A nanobody against a GIY-YIG domain-containing protein from Bacilli

The starting design was a nanobody (VHH) of 123 residues, modelled with its CDR3 loop lying across the target's strands and reaching a neighbouring helix. The structures and all effects on binding described here are a prediction model's presumably reasonable guesses, and none was measured.

Starting design: QVQLVESGGGLVQAGGSLRLSCAASGRLDRNYAMGWFRQAPGKERESVAAISWSGSSTHYADSVKGRFTISRDNSKNTVYLQMNSLKPEDTAVYYCAAVEGLFRDDESFYSYWGQGTQVTVSS

Target, a GIY-YIG domain-containing protein from Bacilli: MEYSVDESDTLYAIKFRLDQTIKEVQIGKLGEFNFSSGYYVYVGSAKRNITARVERHLQVDKKKRWHLDYLRPYLSVESVQSYAEEEGECALFRRLKTAHRGSIPIKGFGSSDCQCPAHLFYIEVK

Folding the sequences together gives this model.
């Protein structure tokens, strides 16, 4: 796992690997979804203590509070990167998704507090 | 747009040293990782070394560990590869490349590539 977090940053992205397709996974109140094997990238923000926020997302055994928590048990963490605030959370999501030709498997994933279509995107492994 | 330009390649005898440089022009975000790749005749391109934007994380191919050192100078937007104890097997075209740091471990995600510089190690 590659880890690059600056404590002065407020934005982060986590790249996950899903080794096998999983089906009928409940994601909070959004419903049940199937997830193809490949990469999943989650983008988030933390006003304070970005390190603690990221470490919580890396934990598997925890009370479910975010959409990501429902998916976390199936995922392997590959890398974490922090980013300075200047972009904003939604702009960072769009930039990373576009640069890597990602797709949005679930509209509204992790984005109840913003205008982003989602905070999770998928990249197919060739 | 980012352009990467390699320099410092050439012909050297086995056991010798070379220092490659890769200068980046344009907007290279503080979150970009950079790497060196090489391709020998008749072989697939392979990763040689990579470095995070801060310089705190580095990776090397097993075949070059202990002999090659990657470094960067962000004030000059330049990445270096110091190659010591060169062997004929190190003969290849060396490419500099850059990628968003989250994706530095997979060649397929690298967005910007230099033109390559030839390194030839004679016995």
């Amino acid at each position: 796992m590659e880890y690059s977090v600056d404590e002065s940053d407020t934005l982060y992205a986590i790249k996950f690997r899903l080794d096998q397709t999983i089906k009928e996974v409940q994601i909070g109140k959004l419903g049940e979804f199937n997830f193809s094997s490949g990469y999943y990238v989650y983008v988030g923000s933390a006003k304070r203590n970005i390190t603690a926020r990221v470490e919580r997302h890396l934990q598997v055994d925890k009370k479910k509070r975010w959409h990501l928590d429902y998916l976390r048990p199936y995922l392997s963490v590959e890398s974490v990167q922090s980013y300075a605030e200047e972009e904003g959370e939604c702009a960072l999501f769009r930039r990373l998704k576009t640069a890597h030709r990602g797709s949005i498997p679930i509209k509204g994933f992790g984005s109840s507090d913003c205008q982003c279509p989602a905070h999770l995107f998928y990249i197919e492994v060739k | 747009q980012v352009q990467l330009v390699e320099s410092g390649g050439g012909l050297v005898q086995a056991g010798g040293s070379l220092r490659l440089s890769c200068a980046a022009s344009g907007r290279l975000d503080r979150n970009y990782a950079m790497g060196w790749f090489r391709q020998a005749p008749g072989k697939e391109r392979e990763s040689v070394a990579a470095i995070s934007w801060s310089g705190s994380s580095t990776h090397y191919a097993d075949s070059v560990k202990g002999r090659f050192t990657i470094s960067r100078d962000n004030s000059k937007n330049t990445v270096y590869l110091q190659m010591n104890s060169l062997k004929p097997e190190d003969t290849a075209v060396y490419y500099c490349a850059a990628v968003e740091g989250l994706f530095r471990d997979d060649e397929s995600f690298y967005s910007y590539w230099g033109q390559g510089t030839q390194v030839t190690v004679s016995s």

Residues are numbered sequentially along each chain, without an antibody numbering scheme. In the binder's CDR3, Leu102 lay on the target's strands, Phe103 and Phe109 rested against the target's His100 and Ile123, and Glu100 met the target's Tyr83, Arg95 and Leu96. In CDR1, Arg30 paired with the target's Asp9, and Asn31 touched the target's Ser82 and Tyr83. The target's Glu2 made hydrogen bonds with Ser57 and His59 of CDR2 and a salt bridge with Arg104 of CDR3, while sitting near the like charge of the binder's Asp105.

The first mutant combined D29E and R104Q. The binder's Asp29 had only grazed the target's Arg95, whereas Arg104 had lain against the target's Glu2 as its charge partner. The pair was predicted to weaken binding greatly, and no reliable pose emerged. Glutamine cannot form that salt bridge, but the contacts did not establish whether this mattered or which change was responsible.

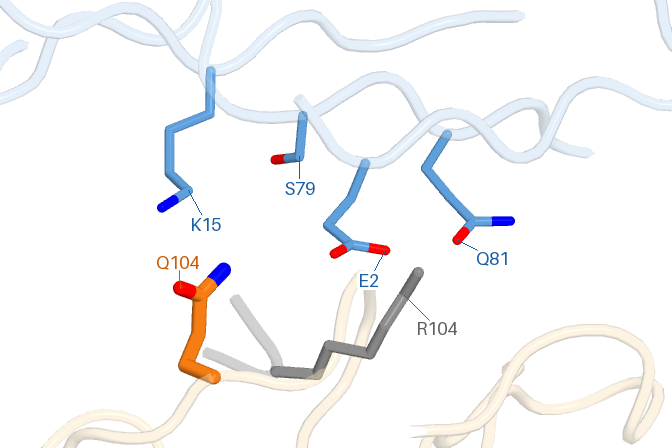
R104Q overlaid on the earlier pose near the target's Glu2, Lys15, Ser79 and Gln81, with the old side chain in gray, the new one in orange and target residues in blue. Here and below, any dashes link polar atoms that lie close in one sampled model; a bond that most other predictions lack is treated as absent in the text.

The second mutant carried R30Y and F109Q, replacing the arginine paired with the target's Asp9 and the ring that rested on the target's Tyr39, His100 and Ile123. Predicted affinity fell steeply. The binder could not be placed with confidence, plausibly because it had lost a charge pair, a nonpolar contact surface, or both.

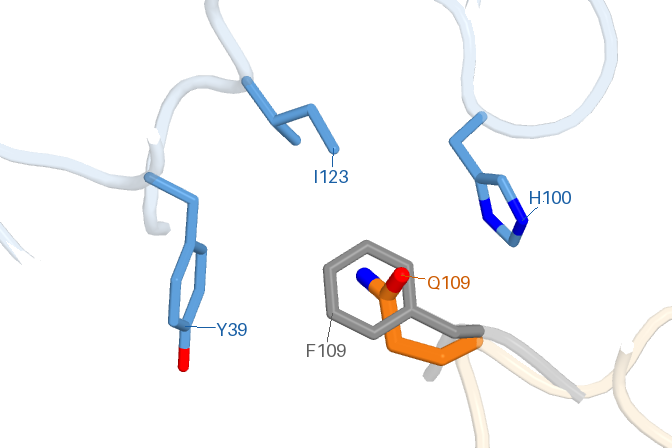
F109Q overlaid on the earlier pose beside the target's Tyr39, His100 and Ile123.

Next came L102K with D106R. The binder's Leu102 had nestled among the target's Ala13, Lys15, Val41, Ser79, Val80 and Gln81, with a backbone hydrogen bond to Ser79, while Asp106 had just brushed the target's Tyr39. This mutant was expected to be a much weaker binder, and its pose was uncertain. A lysine probably suited the partly nonpolar site poorly, and both changes added positive charge near the target's Lys15.

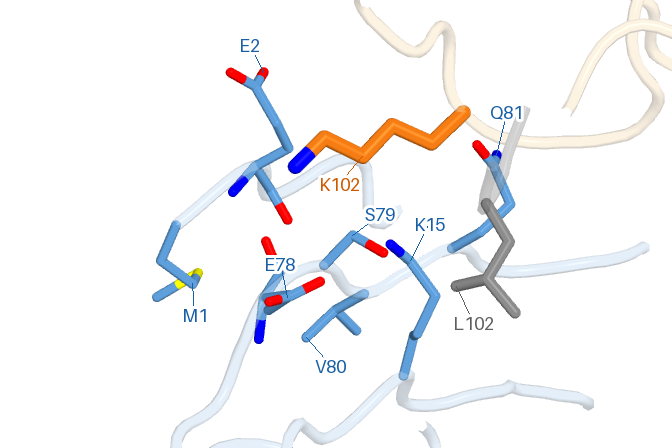
L102K overlaid on the earlier pose among the target's Lys15, Glu78, Ser79, Val80 and Gln81.

The fourth mutant joined R30I to D106P, altering the binder's salt bridge to the target's Asp9 and its light contact with the target's Tyr39. It underperformed badly in silico, yielding no dependable complex. Isoleucine, like tyrosine, has no charge to offer Asp9, and proline may have distorted CDR3. Either could account for the result.

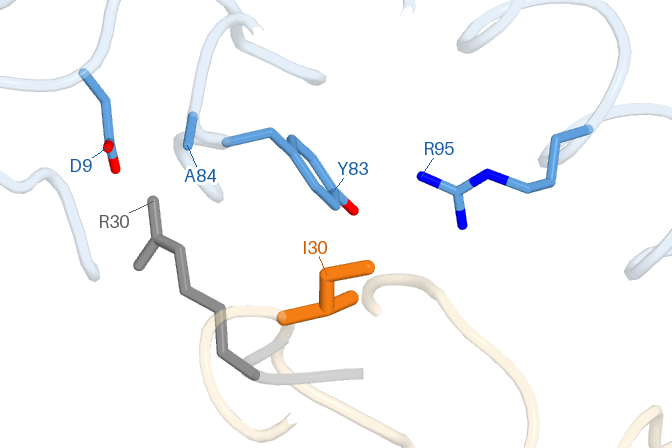
R30I with the target's Asp9, Tyr83, Ala84 and Arg95.

G101L and L102P then changed two neighbours in CDR3. Gly101 had scarcely reached the target's Gln81, while Leu102 had held the strand surface around the target's Val41 and Ser79. Together they were predicted to diminish binding sharply, with no trustworthy pose. Proline lacks both leucine's reach and a backbone NH, and replacing glycine restricts the backbone further, so the loop may no longer have fitted the strands.

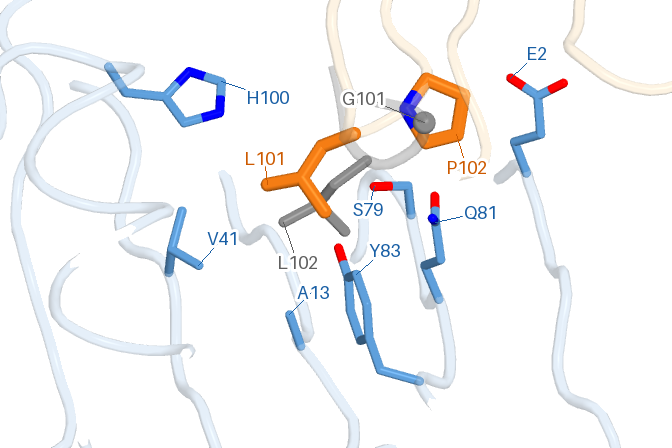
G101L and L102P near the target's Ala13, Val41, Ser79, Gln81 and Tyr83.

The sixth mutant made the single change S108E, at a CDR3 serine with no lasting contact with the target. It was predicted to strengthen binding and became the running best. Glu108 made no lasting contact either, although the binder's Asn31 now also leaned on the target's Gln81. The contacts did not explain the gain, which may have come indirectly through loop shape or overall charge.

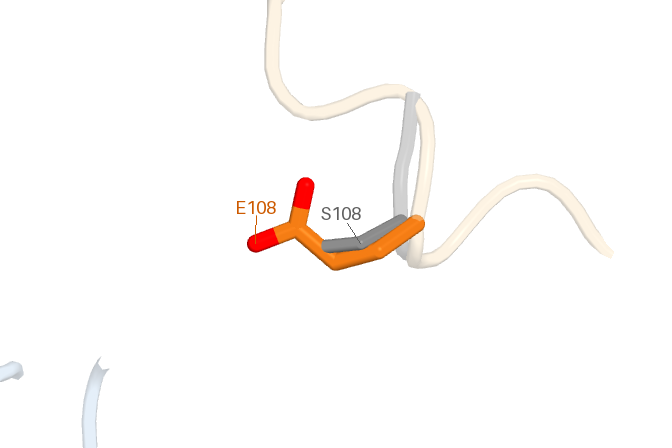
S108E, with no target residue close enough to be drawn.

N31G and F103Y were then made on the design carrying Glu108. The binder's Asn31 had touched the target's Gln81 and Tyr83 and hydrogen-bonded to the backbone of Ser82, and Phe103 had sat against the target's Lys15, His100 and Ile123. Predicted affinity dropped a long way, and the pose became unreliable. Tyrosine's hydroxyl may have been hard to accommodate in a snug site, though the loss of the asparagine side chain could not be separated from it here.

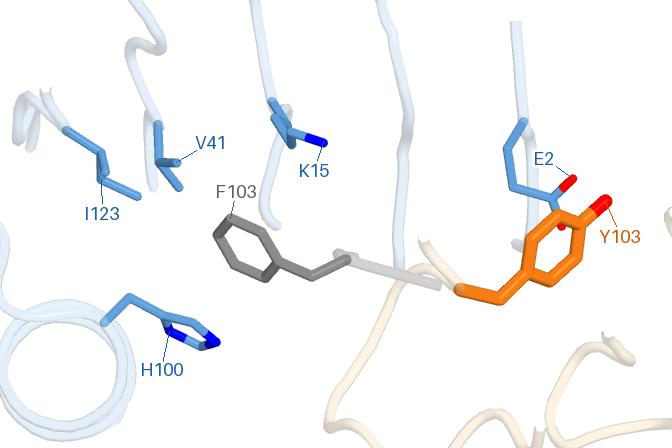
F103Y overlaid on the earlier pose near the target's Lys15, Val41, His100 and Ile123.

The eighth mutant paired E100L with F109G. The binder's Glu100 had hydrogen-bonded to the target's Tyr83 and lain against Tyr83 and Leu96, while Phe109 had covered the target's His100 and Ile123. The combination was expected to be a far weaker binder and had no convincing placement. Leucine cannot make that hydrogen bond and glycine leaves nothing where the ring had been, so two anchors were probably lost at once.

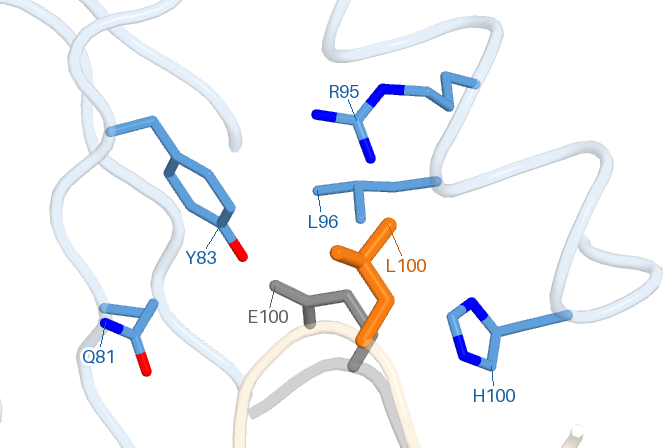
E100L overlaid on the earlier pose by the target's Gln81, Tyr83, Arg95, Leu96 and His100.

F109W, made alone, enlarged the binder's ring that lay on the target's His100 and Ile123. It was predicted to weaken binding severely, leaving the pose unresolved. Because nothing else changed, this result belonged to position 109. Aromatic character was evidently not enough, and the site seemed to need the size and shape of phenylalanine.

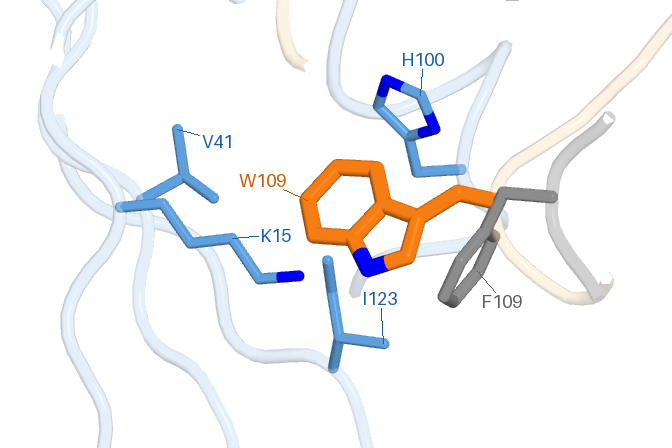
F109W near the target's Lys15, Val41, His100 and Ile123.

The tenth mutant combined L102P and F109H, changing the binder's leucine on the target's strands and its ring on the target's His100 and Ile123. In silico it underperformed the running best by a wide margin, without a credible pose. Proline presumably fitted the strands poorly, and histidine is smaller and more polar than phenylalanine, but their separate costs were unknown.

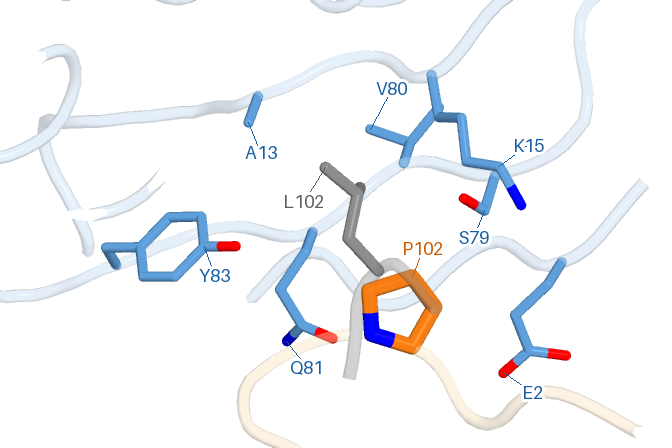
L102P overlaid on the earlier pose near the target's Ala13, Lys15, Ser79, Val80 and Gln81.

E100W and L102I followed. The binder's Glu100 had engaged the target's Tyr83 and Leu96, and Leu102 had fitted between the target's Ala13, Val41 and Ser79 to Gln81. The changes were predicted to diminish binding heavily, and no firm pose was found. Tryptophan put a bulky ring in place of an acid. Isoleucine stays nonpolar but branches nearer the backbone, which may also have spoiled the fit.

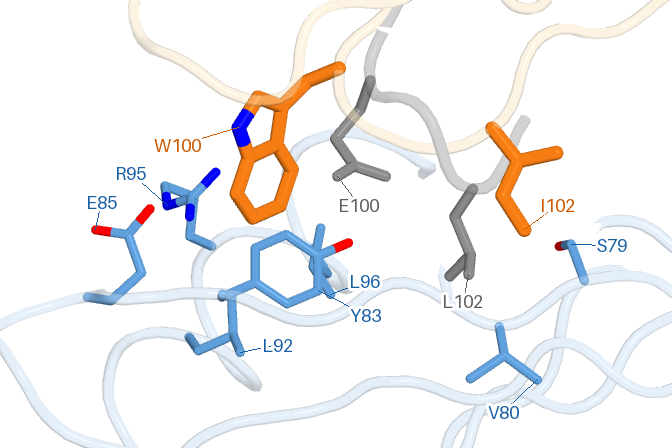
E100W and L102I overlaid on the earlier pose near the target's Ser79, Val80, Tyr83, Arg95 and Leu96.

The twelfth mutant carried E100D and R104M. The binder's Glu100 had met the target's Tyr83 and Leu96, and Arg104 had formed a salt bridge with the target's Glu2. Predicted affinity rose, and this became the running best. Asp100 kept the hydrogen bond to Tyr83 and the packing on Tyr83 and Leu96, while Met104 made no persistent contact. The binder's Leu102 additionally reached the target's Ile14, and Asn31 lost its contact with the target's Gln81. The shorter acid may have let the loop settle closer, though neither change was tested alone. The salt bridge to Glu2 was dispensable here, so its loss seemed an incomplete explanation for the first mutant.

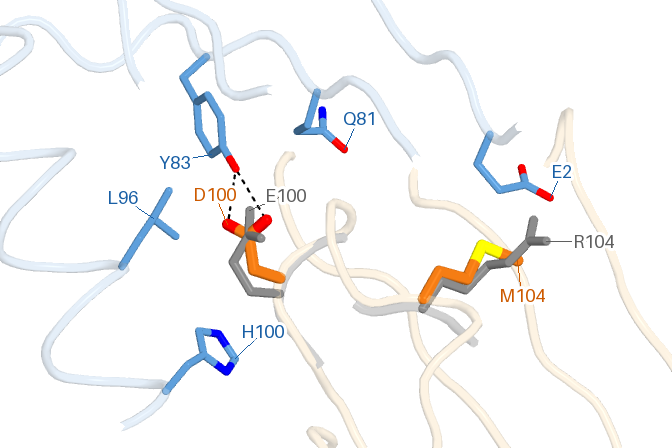
E100D and R104M with the target's Glu2, Gln81, Tyr83, Leu96 and His100.

E107L and S111N were added to that design, at two CDR3 positions that had not been in steady contact with the target. The mutant was expected to be a stronger binder and took over as the running best. Leu107 still made no steady contact, but Asn111 hydrogen-bonded to the backbone of the target's Ala99, in a helix. Elsewhere, the binder's Arg27 gained a salt bridge with the target's Glu86, Leu102 a backbone hydrogen bond to the target's Lys15, and Asp106 packing against the target's Tyr39. Asparagine's longer reach offered a plausible reason, but the spread of new contacts suggested a wider adjustment to which either change could have contributed.

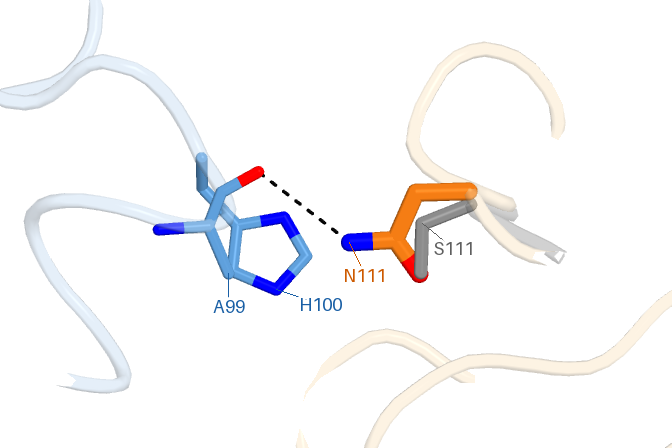
S111N beside the target's Ala99 and His100.

The fourteenth mutant brought together D100Y and F103W. The binder's Asp100 had contacted the target's Tyr83 and Leu96 and by now also paired with Arg95, while Phe103 had pressed against the target's Lys15, His100 and Ile123. These changes were predicted to weaken binding drastically, and the complex lost its well-defined pose. Tyrosine gave up the charge facing Arg95, and tryptophan may have crowded the phenylalanine's site, in keeping with the earlier mutants at both positions.

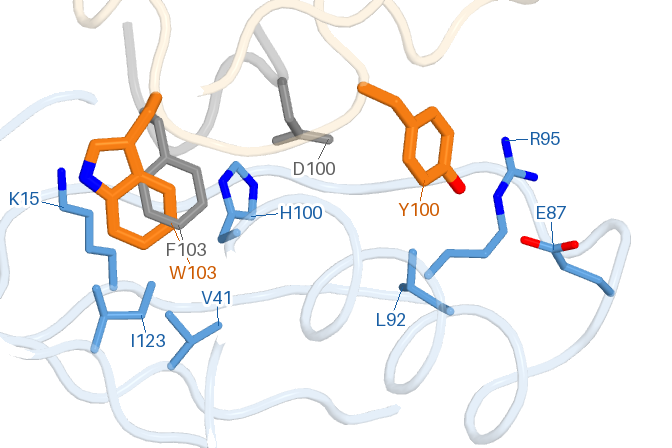
D100Y and F103W near the target's Lys15, Val41, Arg95, His100 and Ile123.

R27Q and N31G both altered CDR1. The binder's Arg27 had paired with the target's Glu86, and Asn31 had hydrogen-bonded to the backbone of the target's Ser82 and rested on Tyr83. Predicted affinity was essentially unchanged, and the running best was kept. Gln27 had no regular target contact, and Gly31 only skimmed the target's Gln81. These CDR1 contacts therefore appeared to contribute little. That made F103Y the likelier cause of the seventh mutant's drop, although the two mutants had different backgrounds.

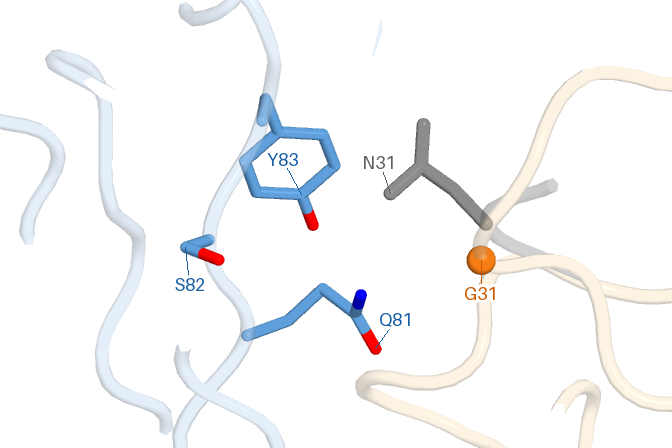
N31G near the target's Gln81, Ser82 and Tyr83.

The best design overall was the thirteenth mutant, carrying E100D, R104M, E107L, S108E and S111N, all in CDR3. It was predicted to bind far more strongly than the starting design, and its interface was modelled with confidence.

Final design: QVQLVESGGGLVQAGGSLRLSCAASGRLDRNYAMGWFRQAPGKERESVAAISWSGSSTHYADSVKGRFTISRDNSKNTVYLQMNSLKPEDTAVYYCAAVDGLFMDDLEFYNYWGQGTQVTVSS

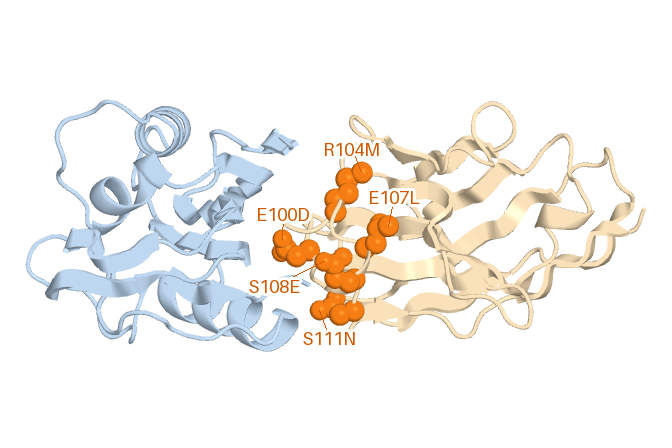
The whole final complex, with the target in pale blue, the binder in pale orange and the side chains that differ from the start as orange spheres.

For this target, the predictions favored a CDR3 with a closely fitted nonpolar core. That meant leucine at binder position 102, lying on the target's strands with backbone hydrogen bonds to Lys15 and Ser79, phenylalanine at 103 against the target's Lys15, His100 and Ile123, and phenylalanine at 109 against the target's Tyr39 and Ile123. Every mutant that altered these residues fared much worse in silico, even with similar side chains, although only F109W was tested alone.

Around that core, the predictions favored an acid at binder position 100 facing the target's Tyr83 and Arg95, Arg30 opposite the target's Asp9, Asp106 against the target's Lys15 and Tyr39, and Asn111 reaching the backbone of the target's Ala99, all on evidence from paired changes. The binder's Ser57 and His59 kept their hydrogen bonds to the target's Glu2 but were never varied. Positions 27, 31 and 104 could give up their contacts in some combinations, and predicted gains came with changes at 107 and 108, which stayed clear of the target. The changes to avoid, on these predictions, were larger or more polar replacements for the phenylalanines, proline or positive charge at 102 and 106, and uncharged, bulky residues at 30 and 100.